Fitting an antibody to a charged face of fluoroacetyl-CoA thioesterase

A surface that mixes positive and negative charges poses an awkward chemical problem. Charged groups are already well solvated by water, so a binder that covers them has to offer suitable partners in return, and a charge that attracts one residue may repel its neighbour. The site here, on fluoroacetyl-CoA thioesterase from Eubacteriales, was such a surface: mostly beta strands, with lysines and glutamates set among valines and other nonpolar residues.

The target sequence was: MDFGIKEGIKNTMEFTVTHADTADAAGNKGINVLASPVMICWIEQTCLKAVLPLLPEGYDTVGTSFNFLHLAATPVGQKVRVEAELTEVVKGKMLTFEVKVYDEKGKICKGTHGRAVVNREQFFGNL

The starting antibody Fv, with its heavy-chain and light-chain variable domains, was: VH: EVKLEESGGGLVQPGRSMKLSCVASGFTFSKRYMNWVRQSPEKGLEWIAQIRTKSMDYETYYSDSVKGRFTISRDDSKSSVYLQMKNLRSEDMGIYYCTWRGERILNWGQGTSVTVSS VL: DVVMTQTPLSLPVSLGDQASISCRSSQSLEAFEGIDLLHWYLQKPGQSPKLLIHRASDRASGVPDRFSGSGSGTDFTLKISRVEAEDLGVYFCSQGVQFPPTFGGGTKLELK

Computed backbone of the complex, before any changes:
């Protein structure tokens, strides 16, 4: 199935760290900086929204791999920018993104993220 | 048309150094991870090194057999990838290919021969 | 690393014979539902490897239909229905599932 998803597609999203986004809020008490799981969620959103508009009704993407280094801590109140680029597409279905994340001081994360295009009815019907 | 042209091979004595070059065309070089793969009679095809893109800080990876002795590098303005080989051993003898990956498939150059002989 | 085991190492044939080459991997090459990242290359004498089959069964552009690939998971087969002189050389399988790429030991298709 080919929906015109091609290498070179980019997306950028910006987030502001709130207390709910911190490691403290996630159970690591007293650690008031952006939690890695929250940053990964923002990476997923950025990659998903890069390709979702190209998908017909009834289709979506699901995450398949995560390979990131979280390189620096970011305090509450700072802006975080997630940059994603689609760098590899296999059979119009397996998608690989290069990802970089910045806070106000510089790069805080780099890595790759995989997603697969699925038909929602078929995907949930096979659960 | 995709084209990869390796050069810089030849005869070299054990313990010496050699630098291989590869010039690429027919694709967006700066957006591709580049690799070296070597072929020897004893080990067949063996991945040696990878260098990633500028967006990935030109990160490099090496097989254990060459780590510490070989250095991969690239020049995006020249669409070129290099392999600096130091302290060459007889086991490094073979044909060296530069490659790149699209859709999880390797695209190969023509290769350059490295002969290590005393 | 994923270990690729290829048999036979040498396959002597007469022109017109059917040929069959096996590739086995140490772990599944299924990347996602129905996509097996197993590739076949042919290296003709004096040449570099050239893509022959990708994703287990998909012929590369310009590859004759006498070449076919099959299999899934860990066991894959390349078949040549009628060997021609231009098919002689060394065949390699390779996996694209896990970094670094790894290769089978090769099968030399040669005349008896």
């Amino acid at each position: 199935m080919d929906f015109g998803i091609k290498e070179g597609i980019k997306n950028t999203m910006e987030f502001t760290v709130t207390h709910a986004d911190t490691a403290d809020a996630a159970g690591n008490k007293g650690i008031n900086v952006l939690a890695s799981p929250v940053m990964i969620c923002w990476i997923e959103q950025t990659c998903l929204k890069a390709v979702l508009p190209l998908l017909p009704e009834g289709y979506d993407t699901v995450g398949t791999s995560f390979n990131f280094l979280h390189l620096a801590a970011t305090p509450v109140g700072q802006k975080v920018r997630v940059e994603a680029e689609l760098t590899e597409v296999v059979k119009g279905k397996m998608l690989t993104f290069e990802v970089k994340v910045y806070d106000e001081k510089g790069k805080i994360c780099k890595g790759t993220h995989g997603r697969a295009v699925v038909n929602r009815e078929q995907f949930f019907g096979n659960l | 048309e995709v084209k990869l042209e390796e050069s810089g091979g030849g005869l070299v004595q054990p313990g010496r150094s050699m630098k291989l070059s590869c010039v690429a065309s027919g694709f967006t070089f700066s957006k591709r991870y580049m690799n070296w793969v070597r072929q020897s009679p004893e080990k067949g095809l063996e991945w040696i090194a990878q260098i990633r893109t500028k967006s990935m800080d030109y990160e490099t990876y090496y097989s254990d057999s060459v780590k510490g002795r070989f250095t991969i590098s690239r020049d995006d303005s020249k669409s070129s990838v290099y392999l600096q080989m130091k302290n060459l051993r007889s086991e490094d003898m073979g044909i060296y290919y530069c490659t790149w990956r699209g859709e999880r498939i390797l695209n190969w150059g023509q290769g350059t021969s490295v002969t290590v002989s005393s | 690393d994923v270990v690729m085991t290829q048999t036979p190492l040498s396959l002597p044939v007469s022109l017109g014979d059917q040929a069959s080459i096996s590739c086995r991997s140490s772990q599944s090459l299924e990347a996602f539902e129905g996509i097996d990242l197993l590739h076949w290359y042919l290296q003709k004498p004096g040449q570099s490897p050239k893509l022959l089959i990708h994703r287990a069964s998909d012929r590369a552009s310009g590859v004759p239909d006498r070449f076919s690939g099959s299999g899934s998971g860990t066991d894959f087969t390349l078949k040549i229905s009628r060997v021609e002189a231009e098919d002689l050389g060394v065949y390699f399988c390779s996996q694209g599932v896990q970094f670094p790429p790894t290769f089978g030991g090769g099968t030399k298709l040669e005349l008896k």

Residues are numbered sequentially along each chain, not by an antibody numbering scheme. All structures were predicted, and every effect came from comparing modelled interfaces rather than from measurement. Each candidate carried one substitution and was judged against the current lead, the best design up to that point.

The first candidate was light-chain Phe32→Gln, in CDR-L1. The phenylalanine ring lay against the target's Thr64, Lys93, Met94, Ala116 and Val118. Predicted binding fell sharply, and the starting design remained the lead. The variant could not be placed reliably on the target, so its contacts are unknown. The likely explanation is that this largely nonpolar patch suited a broad, flat ring, which a flexible polar amide could not replace.

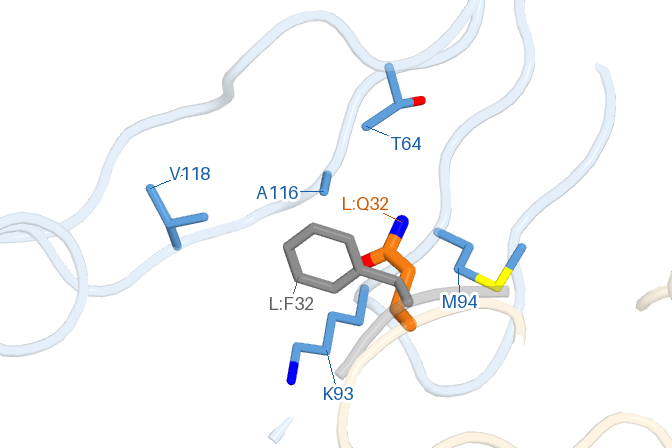
Light-chain Phe32→Gln near target Thr64, Lys93, Met94, Ala116 and Val118, with the old side chain gray, the new one orange and the target's residues blue. These views use one predicted model apiece and draw its polar contacts as dashes; the discussion ignores those that don't recur across predictions.

Next came heavy-chain Glu59→Asp, in CDR-H2, where the glutamate rested against target Lys110 and formed a salt bridge with it. Against the current lead, this was predicted to make a better binder, and it was carried forward. Asp59 kept the salt bridge, though it no longer packed against the lysine. Aspartate offers the same charge on a side chain one methylene shorter, so it may have made the ion pair with less flexibility to give up.

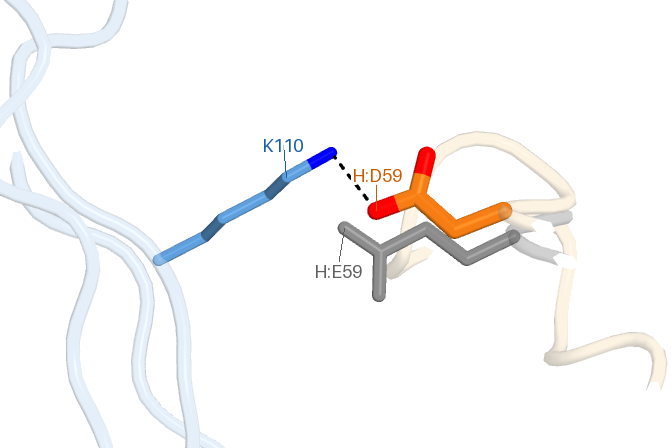
Heavy-chain Glu59→Asp beside target Lys110.

Heavy-chain Glu103→Asn altered a CDR-H3 residue that only grazed the target's Glu88, Val89 and Val90. The asparagine form was expected to grip the target less tightly and was set aside. Asn103 gained a backbone hydrogen bond to Glu88, but the neighbouring heavy-chain Arg104 lost its packing on Val90. Removing an acid near another acid might have seemed helpful, and the contacts do not clearly explain the result. A small rearrangement of the loop is one possibility.

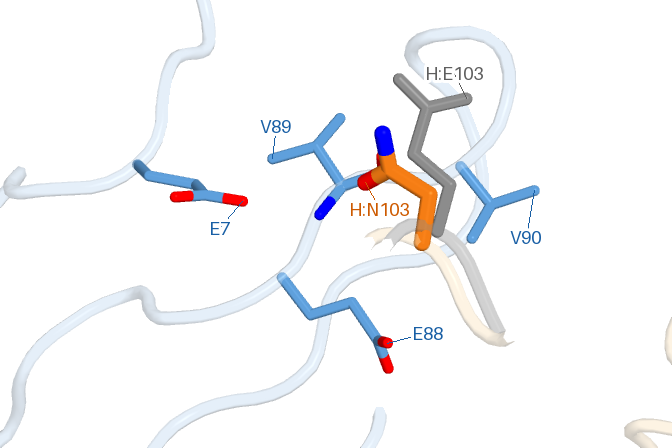
Heavy-chain Glu103→Asn with target Glu7, Glu88, Val89 and Val90.

Heavy-chain Met56→Asp replaced a CDR-H2 side chain that nestled against target Glu98, Lys100 and Lys110. With this substitution, the target was predicted to find the antibody a far looser partner, so the methionine stayed. No dependable model of the complex emerged. Methionine can lie along the hydrocarbon stems of charged residues without adding a charge of its own. Aspartate probably gave up that contact while bringing a negative charge close to Glu98, a cost the nearby lysines apparently did not offset.

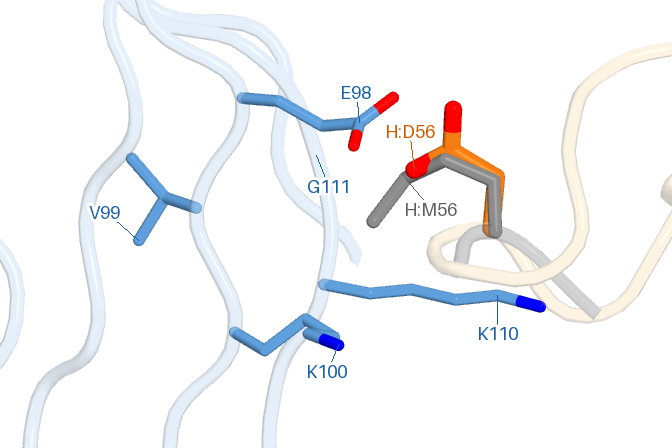
Heavy-chain Met56→Asp, laid onto the earlier design's pose, with target Glu98, Val99, Lys100, Lys110 and Gly111.

In CDR-L2, light-chain Arg55→Phe changed a residue that pressed against target Lys91, placing two positive charges close together. Computed binding improved, and this candidate became the current lead. Phe55 packed on both Val90 and Lys91, and light-chain Asp58 gained a salt bridge to Lys91, although heavy-chain Arg104 lost its contact with Val90. The ring plausibly helped in two ways, by removing a repulsion and by covering nonpolar surface, while leaving the lysine free to pair with an acid.

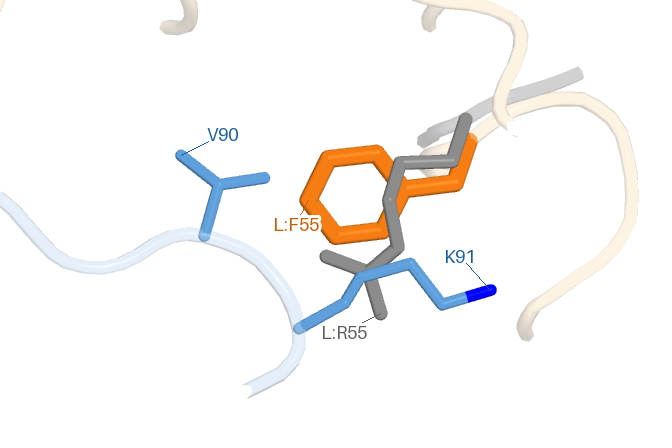
Light-chain Arg55→Phe next to target Val90 and Lys91.

Heavy-chain Tyr33→Ile was made in CDR-H1, where the tyrosine formed a hydrogen bond with target Glu98. The model ranked it a poorer binder than the current lead, and it was not kept. Ile33 made no lasting contact with the target, and the surrounding heavy-chain residues shifted. Arg52 gained a salt bridge to Glu98, Ser55 traded its hydrogen bond to Glu98 for a backbone one to Lys100, and Met56 moved from Lys110 and Gly111 to Thr87. These new contacts apparently did not make up for the original arrangement around the tyrosine.

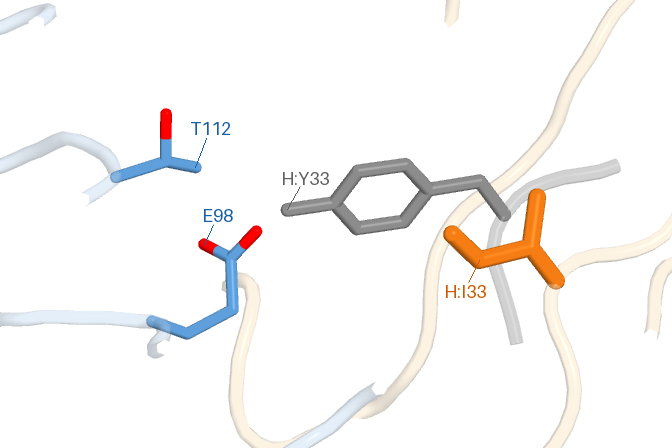
Heavy-chain Tyr33→Ile with target Glu98 and Thr112.

Heavy-chain Asp59→Thr returned to the aspartate that formed a salt bridge with target Lys110. The threonine form was predicted to hold the target less tightly, and Asp59 was retained. Thr59 still reached Lys110, but through a hydrogen bond. Since threonine is also short and polar, the comparison suggested that the negative charge mattered here along with the size.

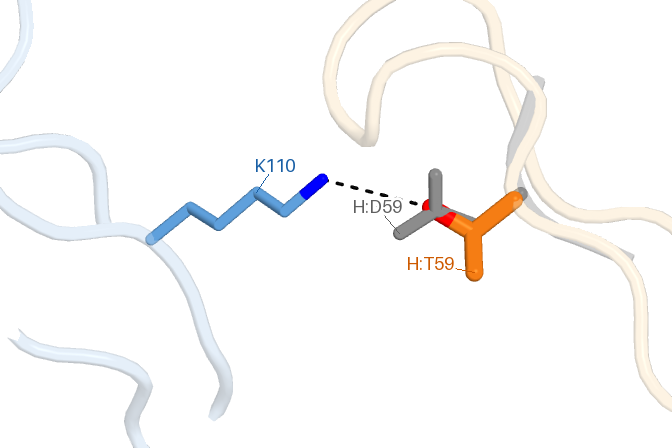
Heavy-chain Asp59→Thr beside target Lys110.

Heavy-chain Lys31→Thr concerned a CDR-H1 residue in a mixed setting, paired with target Glu85 but also close to the like charge of target Lys10. In the model, the substitution made the antibody a looser partner, and the lead was unchanged. Thr31 had no consistent contact with the target. Any relief of repulsion from Lys10 seems to have been worth less than the lost salt bridge.

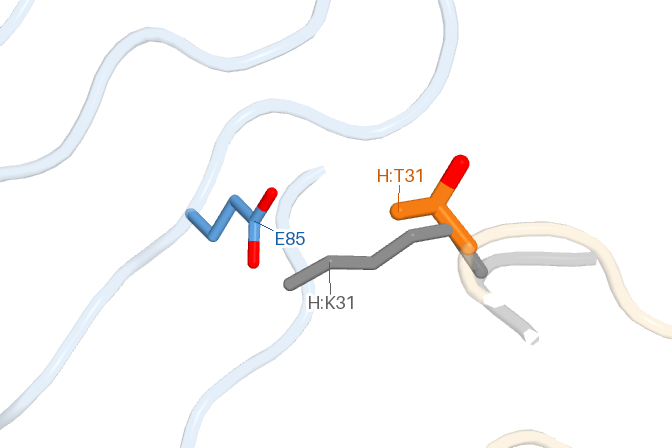
Heavy-chain Lys31→Thr near target Glu85.

Heavy-chain Asp57→Asn swapped a carboxylate for an amide in CDR-H2, at a residue that formed salt bridges with both Lys107 and Lys110 of the target. Predicted binding was greatly reduced, and the candidate was dropped. Asn57 made only a hydrogen bond to Lys107. Heavy-chain Met56 also lost its packing on Lys110, and light-chain Glu33 lost a salt bridge to Lys93. Asparagine nearly matches aspartate in shape, which pointed to the charge as the important feature, although the wider changes may have added to the cost.

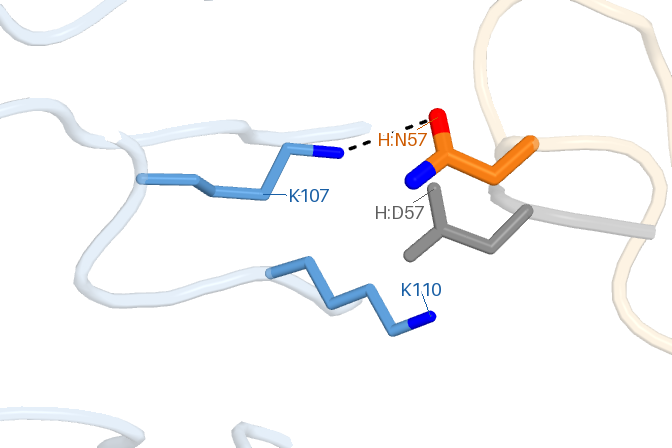
Heavy-chain Asp57→Asn with target Lys107 and Lys110.

Heavy-chain Tyr33→Phe removed just the hydroxyl from the tyrosine that was hydrogen-bonded to target Glu98. This was predicted to leave the antibody a poorer binder than the current lead, so Tyr33 stayed. Phe33 packed against Glu98 without the hydrogen bond, and heavy-chain Ser55 picked up contact with Lys100. Together with the isoleucine result, this implied that nonpolar bulk, even an aromatic ring, was not enough and that the hydroxyl was contributing.

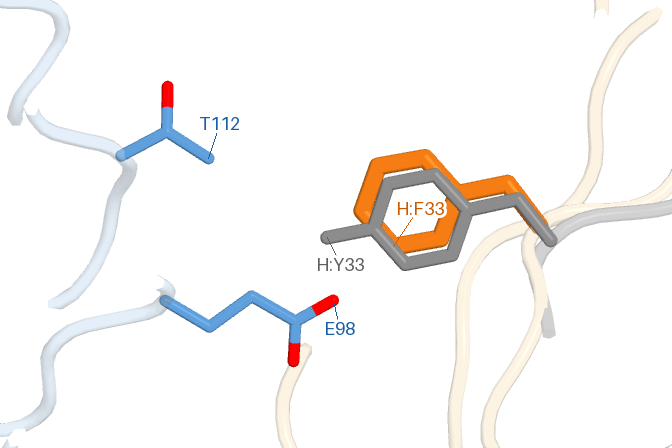
Heavy-chain Tyr33→Phe with target Glu98 and Thr112.

Heavy-chain Arg101→Lys exchanged one basic residue for another in CDR-H3, where the arginine formed salt bridges with target Glu7 and Glu88. The lysine form was expected to grip the target about as tightly, and the current lead kept its arginine. Lys101 held on to Glu7 but not Glu88. That second bridge may have been dispensable because heavy-chain Arg104 also engaged Glu88.

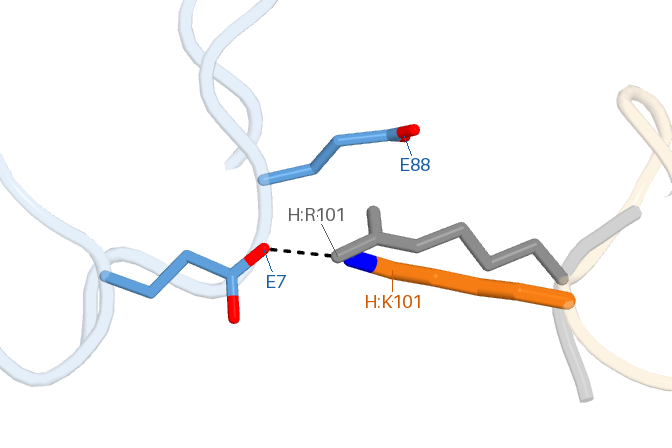
Heavy-chain Arg101→Lys with target Glu7 and Glu88.

Heavy-chain Thr53→Asn changed a CDR-H2 residue that was only just in contact with target Glu98. With it in place, the target was predicted to find the antibody a tighter partner, and this became the current lead. Asn53 formed a hydrogen bond to Glu98, while heavy-chain Met56 lost its packing on Lys110. The amide reaches farther than threonine's hydroxyl, and it probably helped by giving the carboxylate another donor alongside heavy-chain Tyr33 and Ser55.

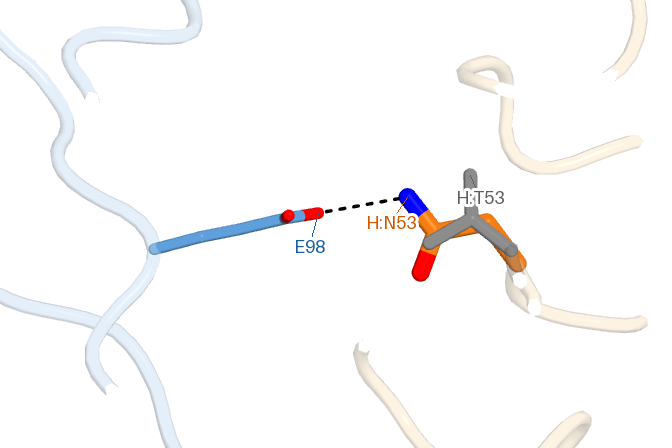
Heavy-chain Thr53→Asn beside target Glu98.

Light-chain Ala31→Gly removed a CDR-L1 methyl group that rested on target Met94. Modelled binding was essentially unchanged, and the alanine was kept. Gly31 scarcely reached Met94, but light-chain Leu37 came into contact with it. One small nonpolar contact may simply have stood in for another.

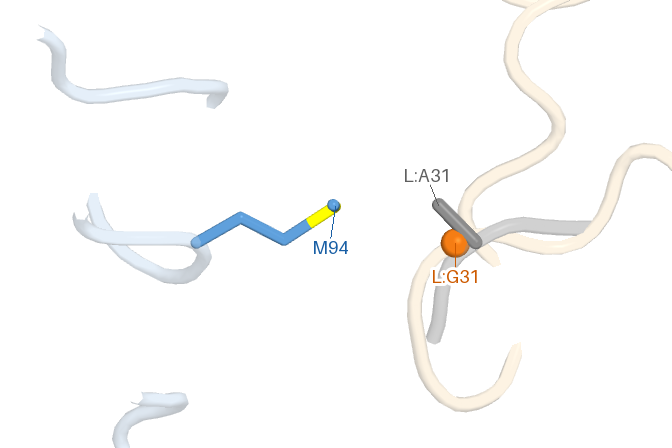
Light-chain Ala31→Gly near target Met94.

Heavy-chain Asp57→Ser revisited the aspartate that paired with target Lys107 and Lys110 and, in the current lead, also packed against Lys110. The prediction was for a poorer binder, and the substitution was not adopted. Ser57 kept the packing and formed a hydrogen bond to Lys110, but both salt bridges were gone. As with asparagine, a neutral polar group seemed an inadequate partner for two lysines. The contacts do not settle why serine cost less than asparagine, and the two were tested in different leads.

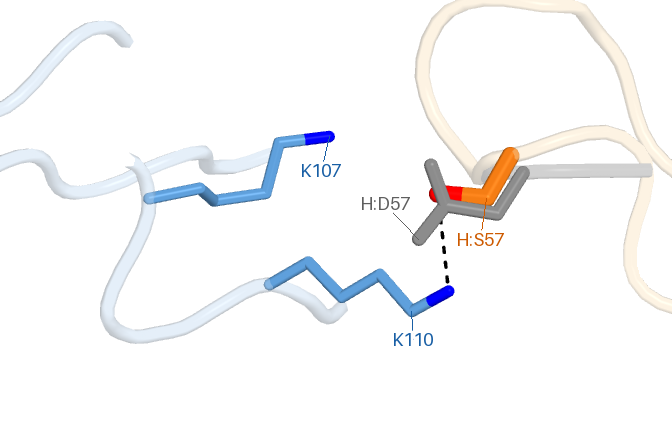
Heavy-chain Asp57→Ser with target Lys107 and Lys110.

Light-chain Glu33→Leu replaced a CDR-L1 glutamate that lay against target Lys93 and formed a salt bridge with it. The leucine form was computed to grip the target much less tightly, and it was discarded. Leu33 packed on Lys93, Ala116 and Val118, and light-chain Phe32 reached Phe123, but the salt bridge was lost. In the heavy chain, Arg104 lost its packing, salt bridge and backbone hydrogen bond with Glu88, and Glu103 came near that same acid, although Arg101 gained a bridge to Glu7. The extra nonpolar contact appears to have come at the price of a shifted fit that disrupted charge pairs on both chains.

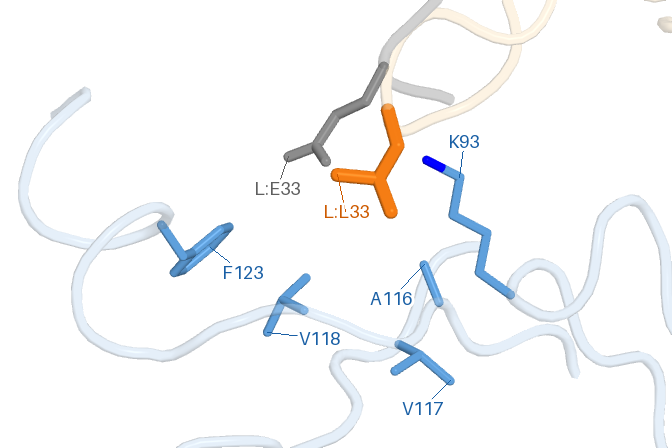
Light-chain Glu33→Leu with target Lys93, Ala116, Val117, Val118 and Phe123.

Heavy-chain Asp59→Gln put a longer, neutral side chain in place of the aspartate paired with target Lys110. The antibody was predicted to become a looser partner for the target, and the current lead stood. Gln59 hardly met Lys110, and heavy-chain Arg104 lost its packing on Glu88. Aspartate had now ranked above glutamate, threonine and glutamine, consistent with a preference for a side chain both short and negatively charged.

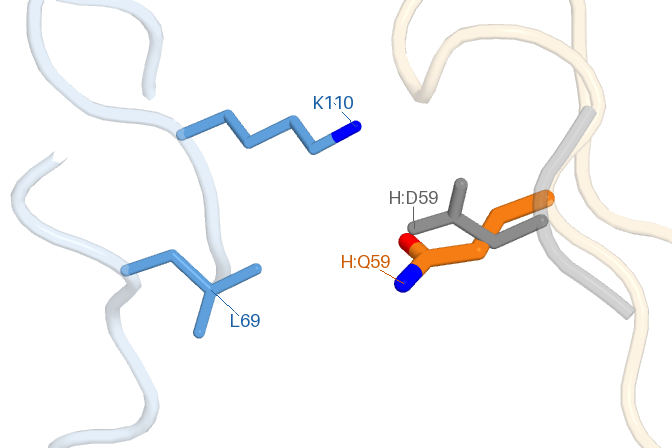
Heavy-chain Asp59→Gln with target Leu69 and Lys110.

Light-chain Asp36→Tyr changed a CDR-L1 residue that had no persistent contact with the target. Predicted binding stayed about the same, and the aspartate remained. Tyr36 did not engage the target either, which probably explains why so large a change in chemistry mattered so little.

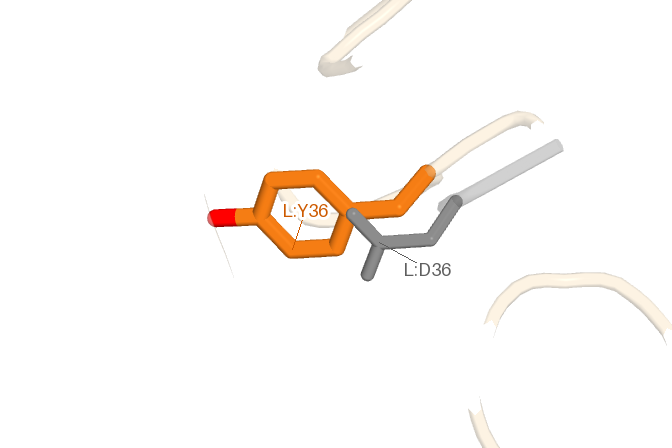
Light-chain Asp36→Tyr, with no target residue close enough to be drawn.

The best design overall combined heavy-chain Thr53→Asn/Glu59→Asp with light-chain Arg55→Phe. It was predicted to bind far better than the starting antibody, and its interface was modelled with confidence.

Its sequence was: VH: EVKLEESGGGLVQPGRSMKLSCVASGFTFSKRYMNWVRQSPEKGLEWIAQIRNKSMDYDTYYSDSVKGRFTISRDDSKSSVYLQMKNLRSEDMGIYYCTWRGERILNWGQGTSVTVSS VL: DVVMTQTPLSLPVSLGDQASISCRSSQSLEAFEGIDLLHWYLQKPGQSPKLLIHFASDRASGVPDRFSGSGSGTDFTLKISRVEAEDLGVYFCSQGVQFPPTFGGGTKLELK

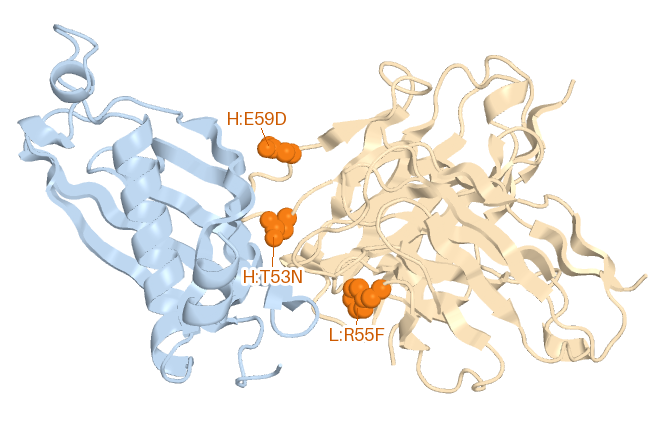
The whole final complex, with the target pale blue, the binder pale orange and the side chains that differ from the start shown as orange spheres.

For this target, the predictions favored a heavy chain that matched the site's polar groups closely. Target Lys107 and Lys110 were best met by aspartates at heavy-chain positions 57 and 59, and Glu85 by the lysine at 31. Target Glu98 favored neutral hydrogen-bond donors, supplied by heavy-chain Tyr33, Asn53 and Ser55, with Met56 packed alongside. Heavy-chain Arg32 and Arg104 paired with Glu7 and Glu88, although neither was varied. On the light chain, the predictions favored a phenylalanine at 32 over the patch around target Met94, Ala116 and Val118, another at 55 against Val90 and Lys91, and a glutamate at 33 for Lys93. Light-chain Asp58, also never varied, supplied the partner for Lys91.

The predictions argued against neutralizing the acids that faced lysines, removing the hydroxyl of heavy-chain Tyr33, keeping a positive charge against target Lys91, and putting an acid at heavy-chain 56 or a polar amide at light-chain 32. What they rewarded was a better-matched partner for a residue already within reach, with the main charge pairs left intact.